A binder for this site on the tail terminator faces a mixed chemical problem. It has to cover nonpolar side chains on strands and loops while accommodating the backbone groups, polar side chains and charges around them, which would otherwise be in contact with water.

The target sequence was: MSEHRMTITIGPLTCVFGNHNKAMGLKLHFHTAAVFLEYSVPVSGVQTAKHWGGHGFPSFEATNDALRDRVRELTAAPFEDATNEDVAWRLFQALKGFRHGSWDRYGGDYRLIGLDLDVVGVPDSIGHDDGTTRYTIKETS

The starting design, a helical minibinder of 63 residues, was: MSKKKQELVKKLAEAGAKELRGEPEITIEAITEVHNEYVKFADEVGDPTIVSRAMQLVLKMLE

Backbone model:
Amino acid sequence: MSEHRMTITIGPLTCVFGNHNKAMGLKLHFHTAAVFLEYSVPVSGVQTAKHWGGHGFPSFEATNDALRDRVRELTAAPFEDATNEDVAWRLFQALKGFRHGSWDRYGGDYRLIGLDLDVVGVPDSIGHDDGTTRYTIKETS
Amino acid sequence: MSKKKQELVKKLAEAGAKELRGEPEITIEAITEVHNEYVKFADEVGDPTIVSRAMQLVLKMLE
Repeated sequence: MSEHRMTITIGPLTCVFGNHNKAMGLKLHFHTAAVFLEYSVPVSGVQTAKHWGGHGFPSFEATNDALRDRVRELTAAPFEDATNEDVAWRLFQALKGFRHGSWDRYGGDYRLIGLDLDVVGVPDSIGHDDGTTRYTIKETS
Repeated sequence: MSKKKQELVKKLAEAGAKELRGEPEITIEAITEVHNEYVKFADEVGDPTIVSRAMQLVLKMLE
């Protein structure tokens, strides 16, 4: 196949998640967040699928919608005994298993290699501010 | 946050807290249902911070 790979960043995939951590004394609370996903995808020697019977890149629109739905599914219930760092890790691990059906048309070797979880600070009595904290996971190879 | 959005957050939280108080036990499933309803509402308004703020206020009201 191709000797080259393209990096594609998908996002923001906005979500709201709840979490608590009993060991650290963090009560259940909720965060607004944005997920960004970094994929490594093969680049064929032919740049358009329409010319070569399926070589090319998946439809980004369909993939984006499916990934947004998956992130919302993964964040529908609160994360138990999890820091925000744990949430980022759990999302990354769960999303590694995600496959979009269109990817098989392009050789199927699409890999999730990174995740950013951007958590928006919420001003309230628990001391959070308005800033954004970004939790980044990168595969090291 | 605008005063209008603050009042909306308060109204959502009052409705959510009332719904959860009507349960024999406040479960993760019940909290998830309220969260999902707020997410649908926030999509219409275009501001997801309404969801996290309303959920935070619900939890305070139930303490």

All structures and outcomes described here were predicted by computation, and none was tested in the laboratory. The binder met the target through its second and third helices. Each variant was compared with the parent sequence, meaning the best design up to that point.

Pairing S52→A with K60→E in the binder's third helix left predicted binding about the same. S52 had rested against target F30 and H31 and hydrogen-bonded to target T32; alanine touched H31 and T32 without that bond. Position 60 lost a glancing contact with target S125, while binder E63 gained a salt bridge to target K27. Neither change was kept.

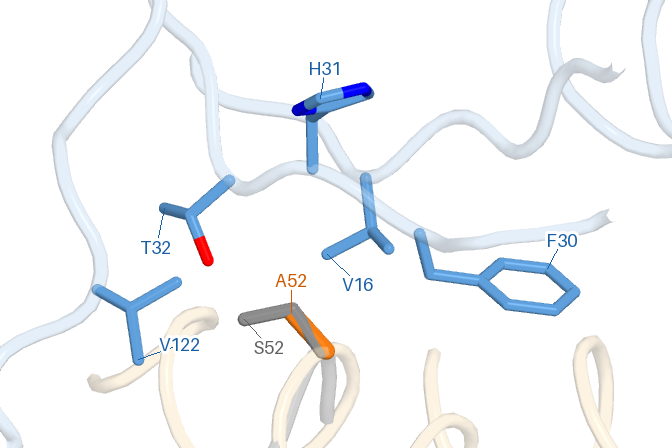
S52→A near target F30, H31 and T32, with the old side chain in gray, the new one in orange and target residues in blue. Each close-up shows one of several predicted models, with close polar atoms joined by dashes; a bond that most other predictions lack is treated as absent in the text.

With S52→N, predicted binding was weaker. The variant could not be placed reliably on the target, so its contacts were unknown. Asparagine can form hydrogen bonds as serine does, but it may have been too large for the space beside the target strand.

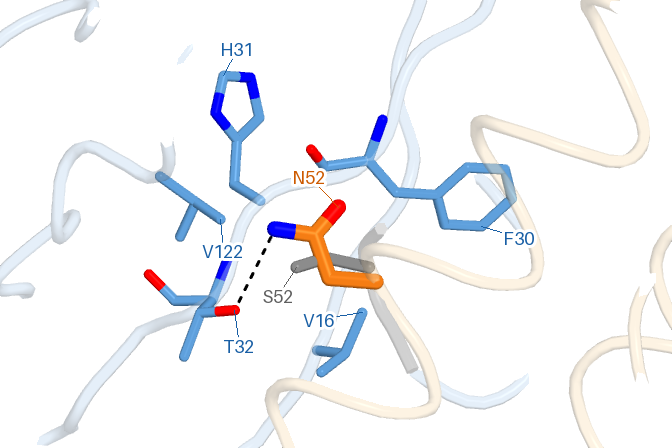
S52→N beside target F30, H31 and T32.

S52→A alone made no appreciable difference to predicted binding and was set aside. Alanine stayed against target H31 but gave up the contact with F30 and the hydrogen bond to T32, and some packing elsewhere lapsed too. The serine hydroxyl therefore appeared dispensable.

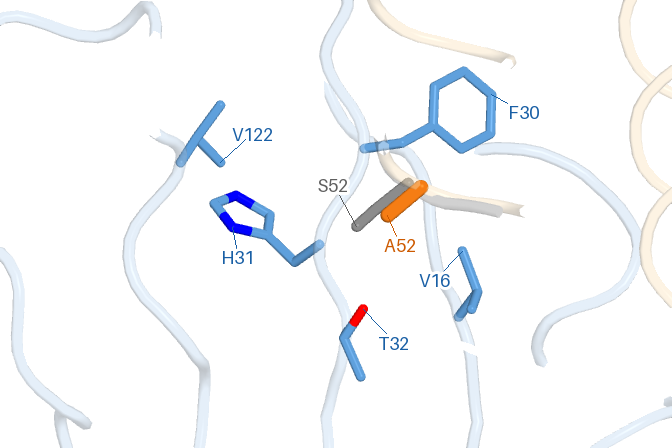
S52→A with target V16, F30, H31, T32 and V122.

L59→F, toward the end of the third helix, made predicted binding far weaker. Leucine had lain against target L28 and F30, and no dependable arrangement emerged for the variant. Both side chains are hydrophobic, so the rigid, wider ring was plausibly a poorer fit to this patch.

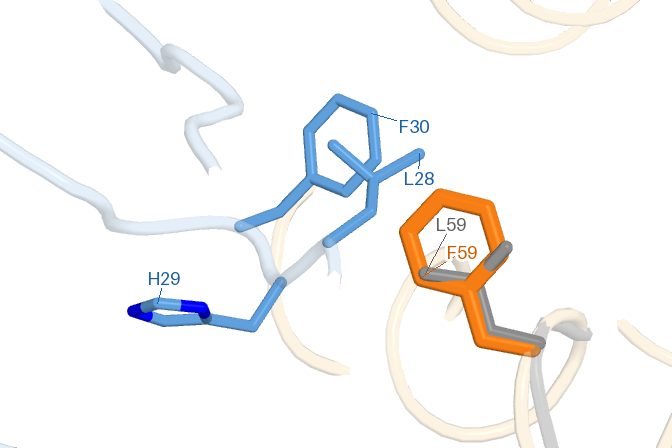
L59→F, overlaid on the parent's pose, near target L28, H29 and F30.

Predicted binding was weaker after V51→M, earlier in the same helix. Valine had sat against target V16, whereas the variant's placement was uncertain. A long, flexible methionine may have suited this contact less well than a compact, branched side chain.

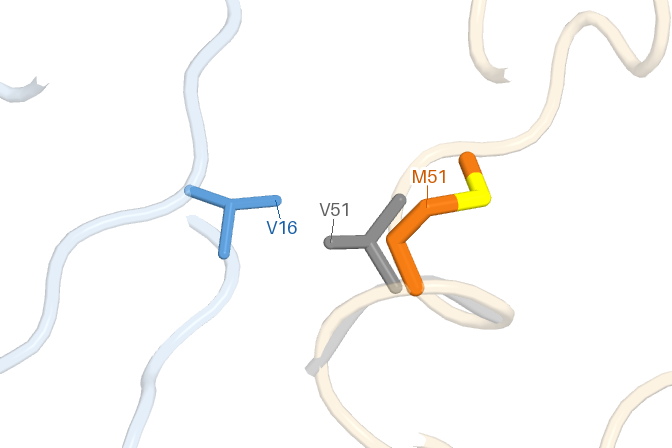
V51→M next to target V16.

The change L59→E gave far weaker predicted binding, again without a trustworthy complex. A likely reason was that a carboxylate, which is costly to remove from water, made a poor substitute for leucine against nonpolar target L28 and F30.

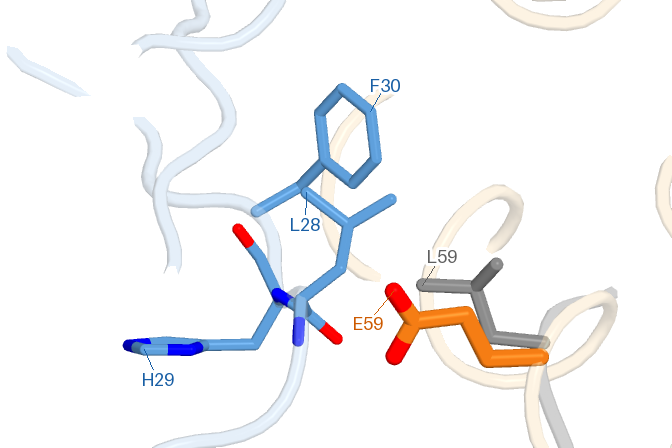
L59→E, superimposed on the parent's pose, beside target L28, H29 and F30.

When L59→F was combined with E63→K, predicted binding was far weaker. E63, at the binder's C-terminus, had only brushed target K27, and the variant's contacts could not be established. Lysine might have repelled K27, but L59→F had already caused a large loss by itself.

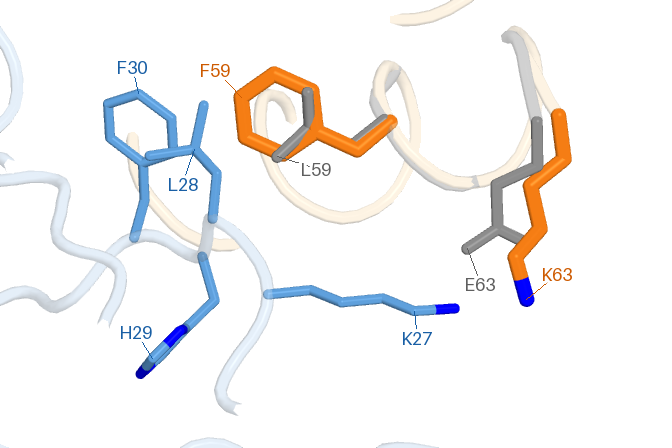
L59→F and E63→K, overlaid on the parent's pose, with target K27, L28, H29 and F30.

V51→I left predicted binding essentially unchanged and was not retained. Isoleucine preserved the contact with target V16, although binder H35 no longer touched target F30. Like valine, and unlike methionine, isoleucine branches close to the backbone, which may explain why it was tolerated.

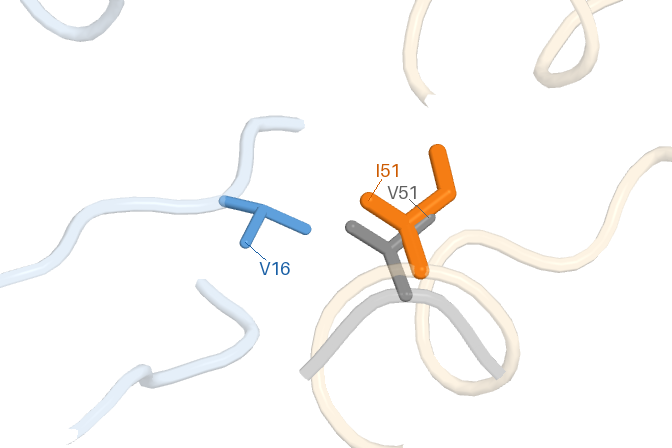
V51→I next to target V16.

Together, H35→R in the second helix and R53→T in the third produced about the same predicted binding. H35 had hydrogen-bonded to the backbone of target V16 and A76. Arginine bonded to the backbone of V16 and T75 and still lay against F30 and A76, apparently filling a similar role. Position 53 lost its faint contact with target V122 and P123, and binder T32 came away from target A76 and A77. The parent sequence stayed as it was.

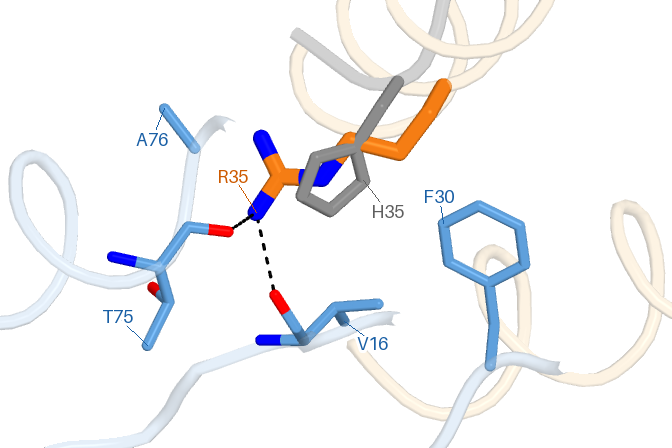
H35→R among target V16, F30, T75 and A76.

With Q56→N, in the third helix, predicted binding was far stronger. Glutamine had leaned on target H29 while hydrogen-bonding to the backbone of F30. Asparagine, one methylene shorter, kept that bond and nestled against F30 itself, and binder P48 gained contact with target T14. The shorter side chain may have let the helix settle more snugly along the strand, with less flexibility to surrender. This variant became the parent sequence.

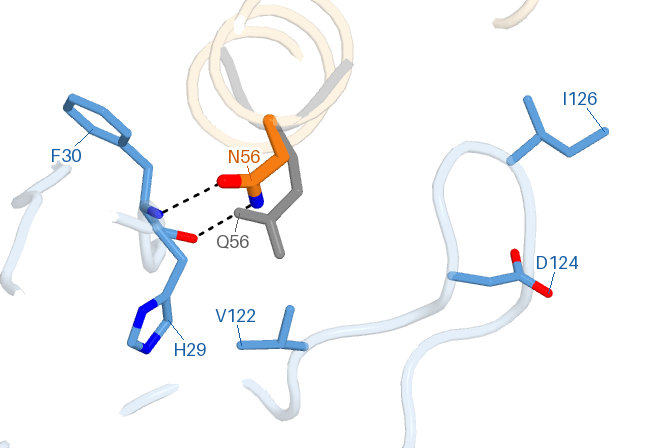
Q56→N with target H29, F30, V122, D124 and I126.

F41→I and P48→L together made predicted binding stronger. Position 41, in the second helix, had no persistent target contact before or after. Early in the third helix, P48 had touched target T14 and T32; leucine covered T14 and C15 while preserving a hydrogen bond from its own backbone to target T32. That new packing was a plausible source of the gain, but neither change was tried alone. Both joined N56 in the parent sequence.

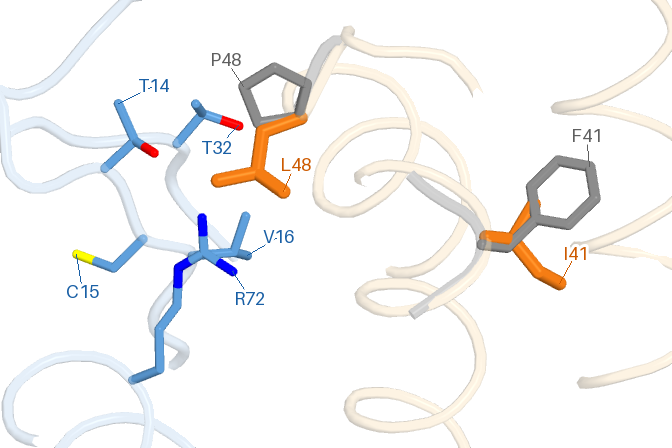
P48→L and F41→I with target T14, C15, V16, T32 and R72.

Predicted binding held about level with I28→V in the second helix. Isoleucine had rested on target P78, whereas the smaller valine only grazed A77, P78 and E80. Close packing against this loop seemed to matter little, and the change was not carried forward.

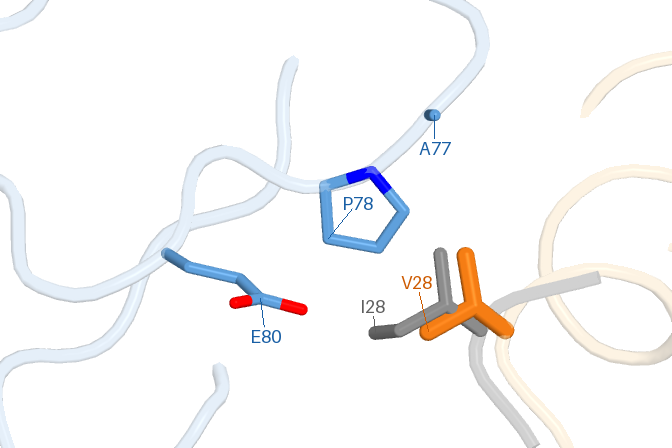
I28→V near target A77, P78 and E80.

S52→L resulted in far weaker predicted binding. Leucine still touched target F30, H31 and T32 and also reached V122, but serine's hydrogen bond was gone. Binder L48 lost its backbone bond to target T32, binder T49 its packing there, and binder I31 its contact with target F30. Since alanine had been tolerated earlier, bulk that disturbed neighboring contacts was a likelier cause than the missing hydroxyl.

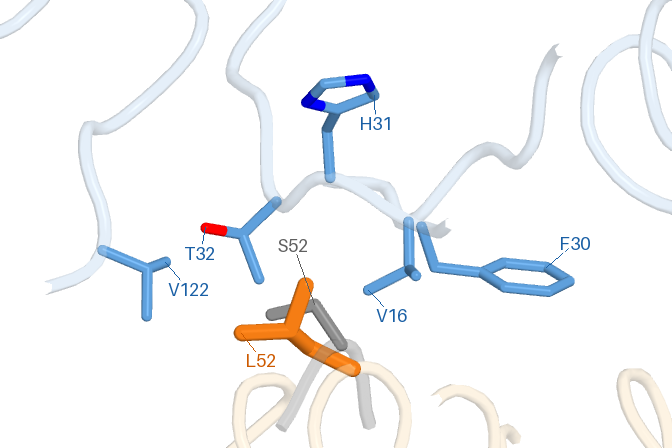
S52→L among target V16, F30, H31, T32 and V122.

After D43→W in the second helix, predicted binding was weaker. Aspartate had formed a salt bridge with target R72, and tryptophan simply lay against that arginine. Binder I31 gained contact with target L28, while binder T32 lost target A76. The ring's packing apparently did not make up for the charge pairing.

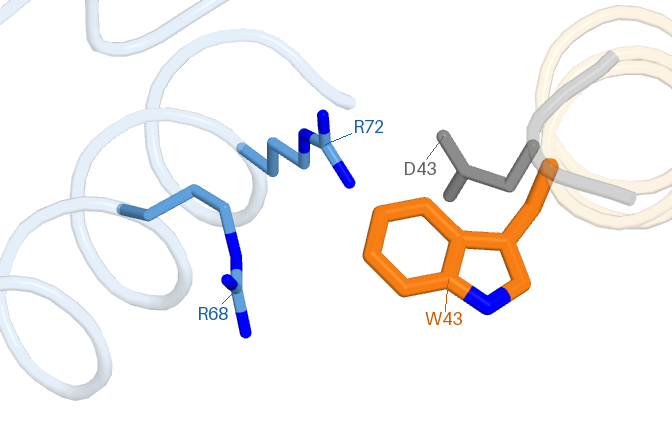
D43→W beside target R68 and R72.

The variant carrying D43→G and M55→V showed far weaker predicted binding. Glycine gave up the salt bridge to target R72, while valine, in the third helix, still touched target F30 as methionine had. New contacts elsewhere, including a hydrogen bond from binder N56 to target H29, did not offset the loss. The missing charge, glycine's tendency to destabilize helices and valine's shorter reach could each have contributed, and their effects could not be separated.

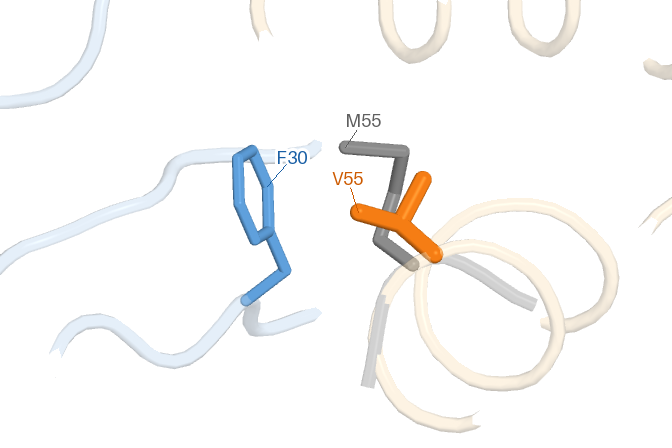
M55→V next to target F30.

Combining H35→F with L59→F led to weaker predicted binding. F35 kept histidine's packing against target V16, F30 and A76 but could not make its hydrogen bonds to the target backbone. F59 did reach target L28 and F30 here, yet binder I28, I31 and T32 lost contact with target P78, F30 and A76, respectively, as I31 picked up target L28. The rings may have shifted how the binder sat, though the loss could not be assigned to either change alone.

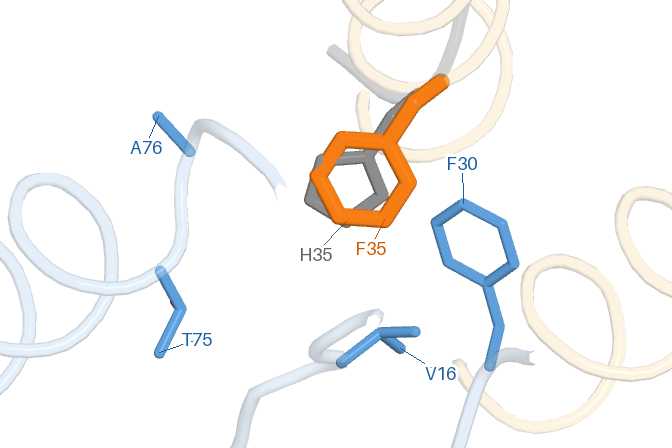
H35→F among target V16, F30, T75 and A76.

The best design overall carried F41→I, P48→L and Q56→N, and its predicted binding was far stronger than that of the start, with a confidently modelled interface. Its sequence was: MSKKKQELVKKLAEAGAKELRGEPEITIEAITEVHNEYVKIADEVGDLTIVSRAMNLVLKMLE

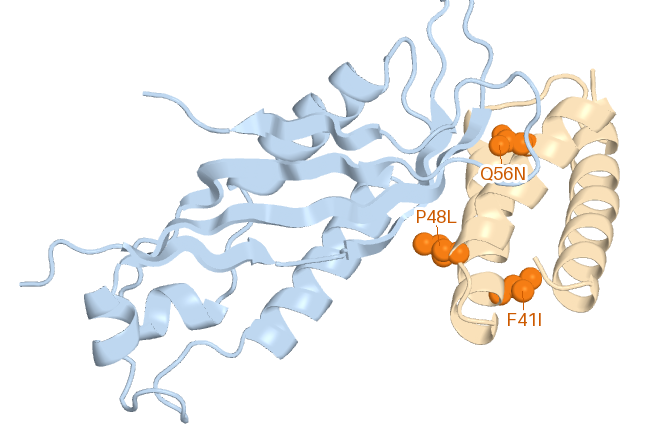
The whole final complex, with the target in pale blue, the binder in pale orange and the side chains changed from the start as orange spheres.

Taken together, the predictions favored a binder whose third helix fitted closely along the target strand bearing F30. They preferred asparagine to glutamine at binder position 56, bonded to that strand's backbone, along with a small serine or alanine at 52. Nonpolar packing came from valine or isoleucine at 51 against target V16, leucine at 59 against target L28 and F30, and binder I31 and M55 against target F30. Leucine at 48 was favored in company with isoleucine at 41.

On the second helix, the predictions favored aspartate at 43 opposite target R72, and were consistent with a hydrogen-bond donor such as histidine or arginine at 35. They argued against larger side chains at 52, methionine at 51, phenylalanine or glutamate at 59, and giving up the salt bridge at 43.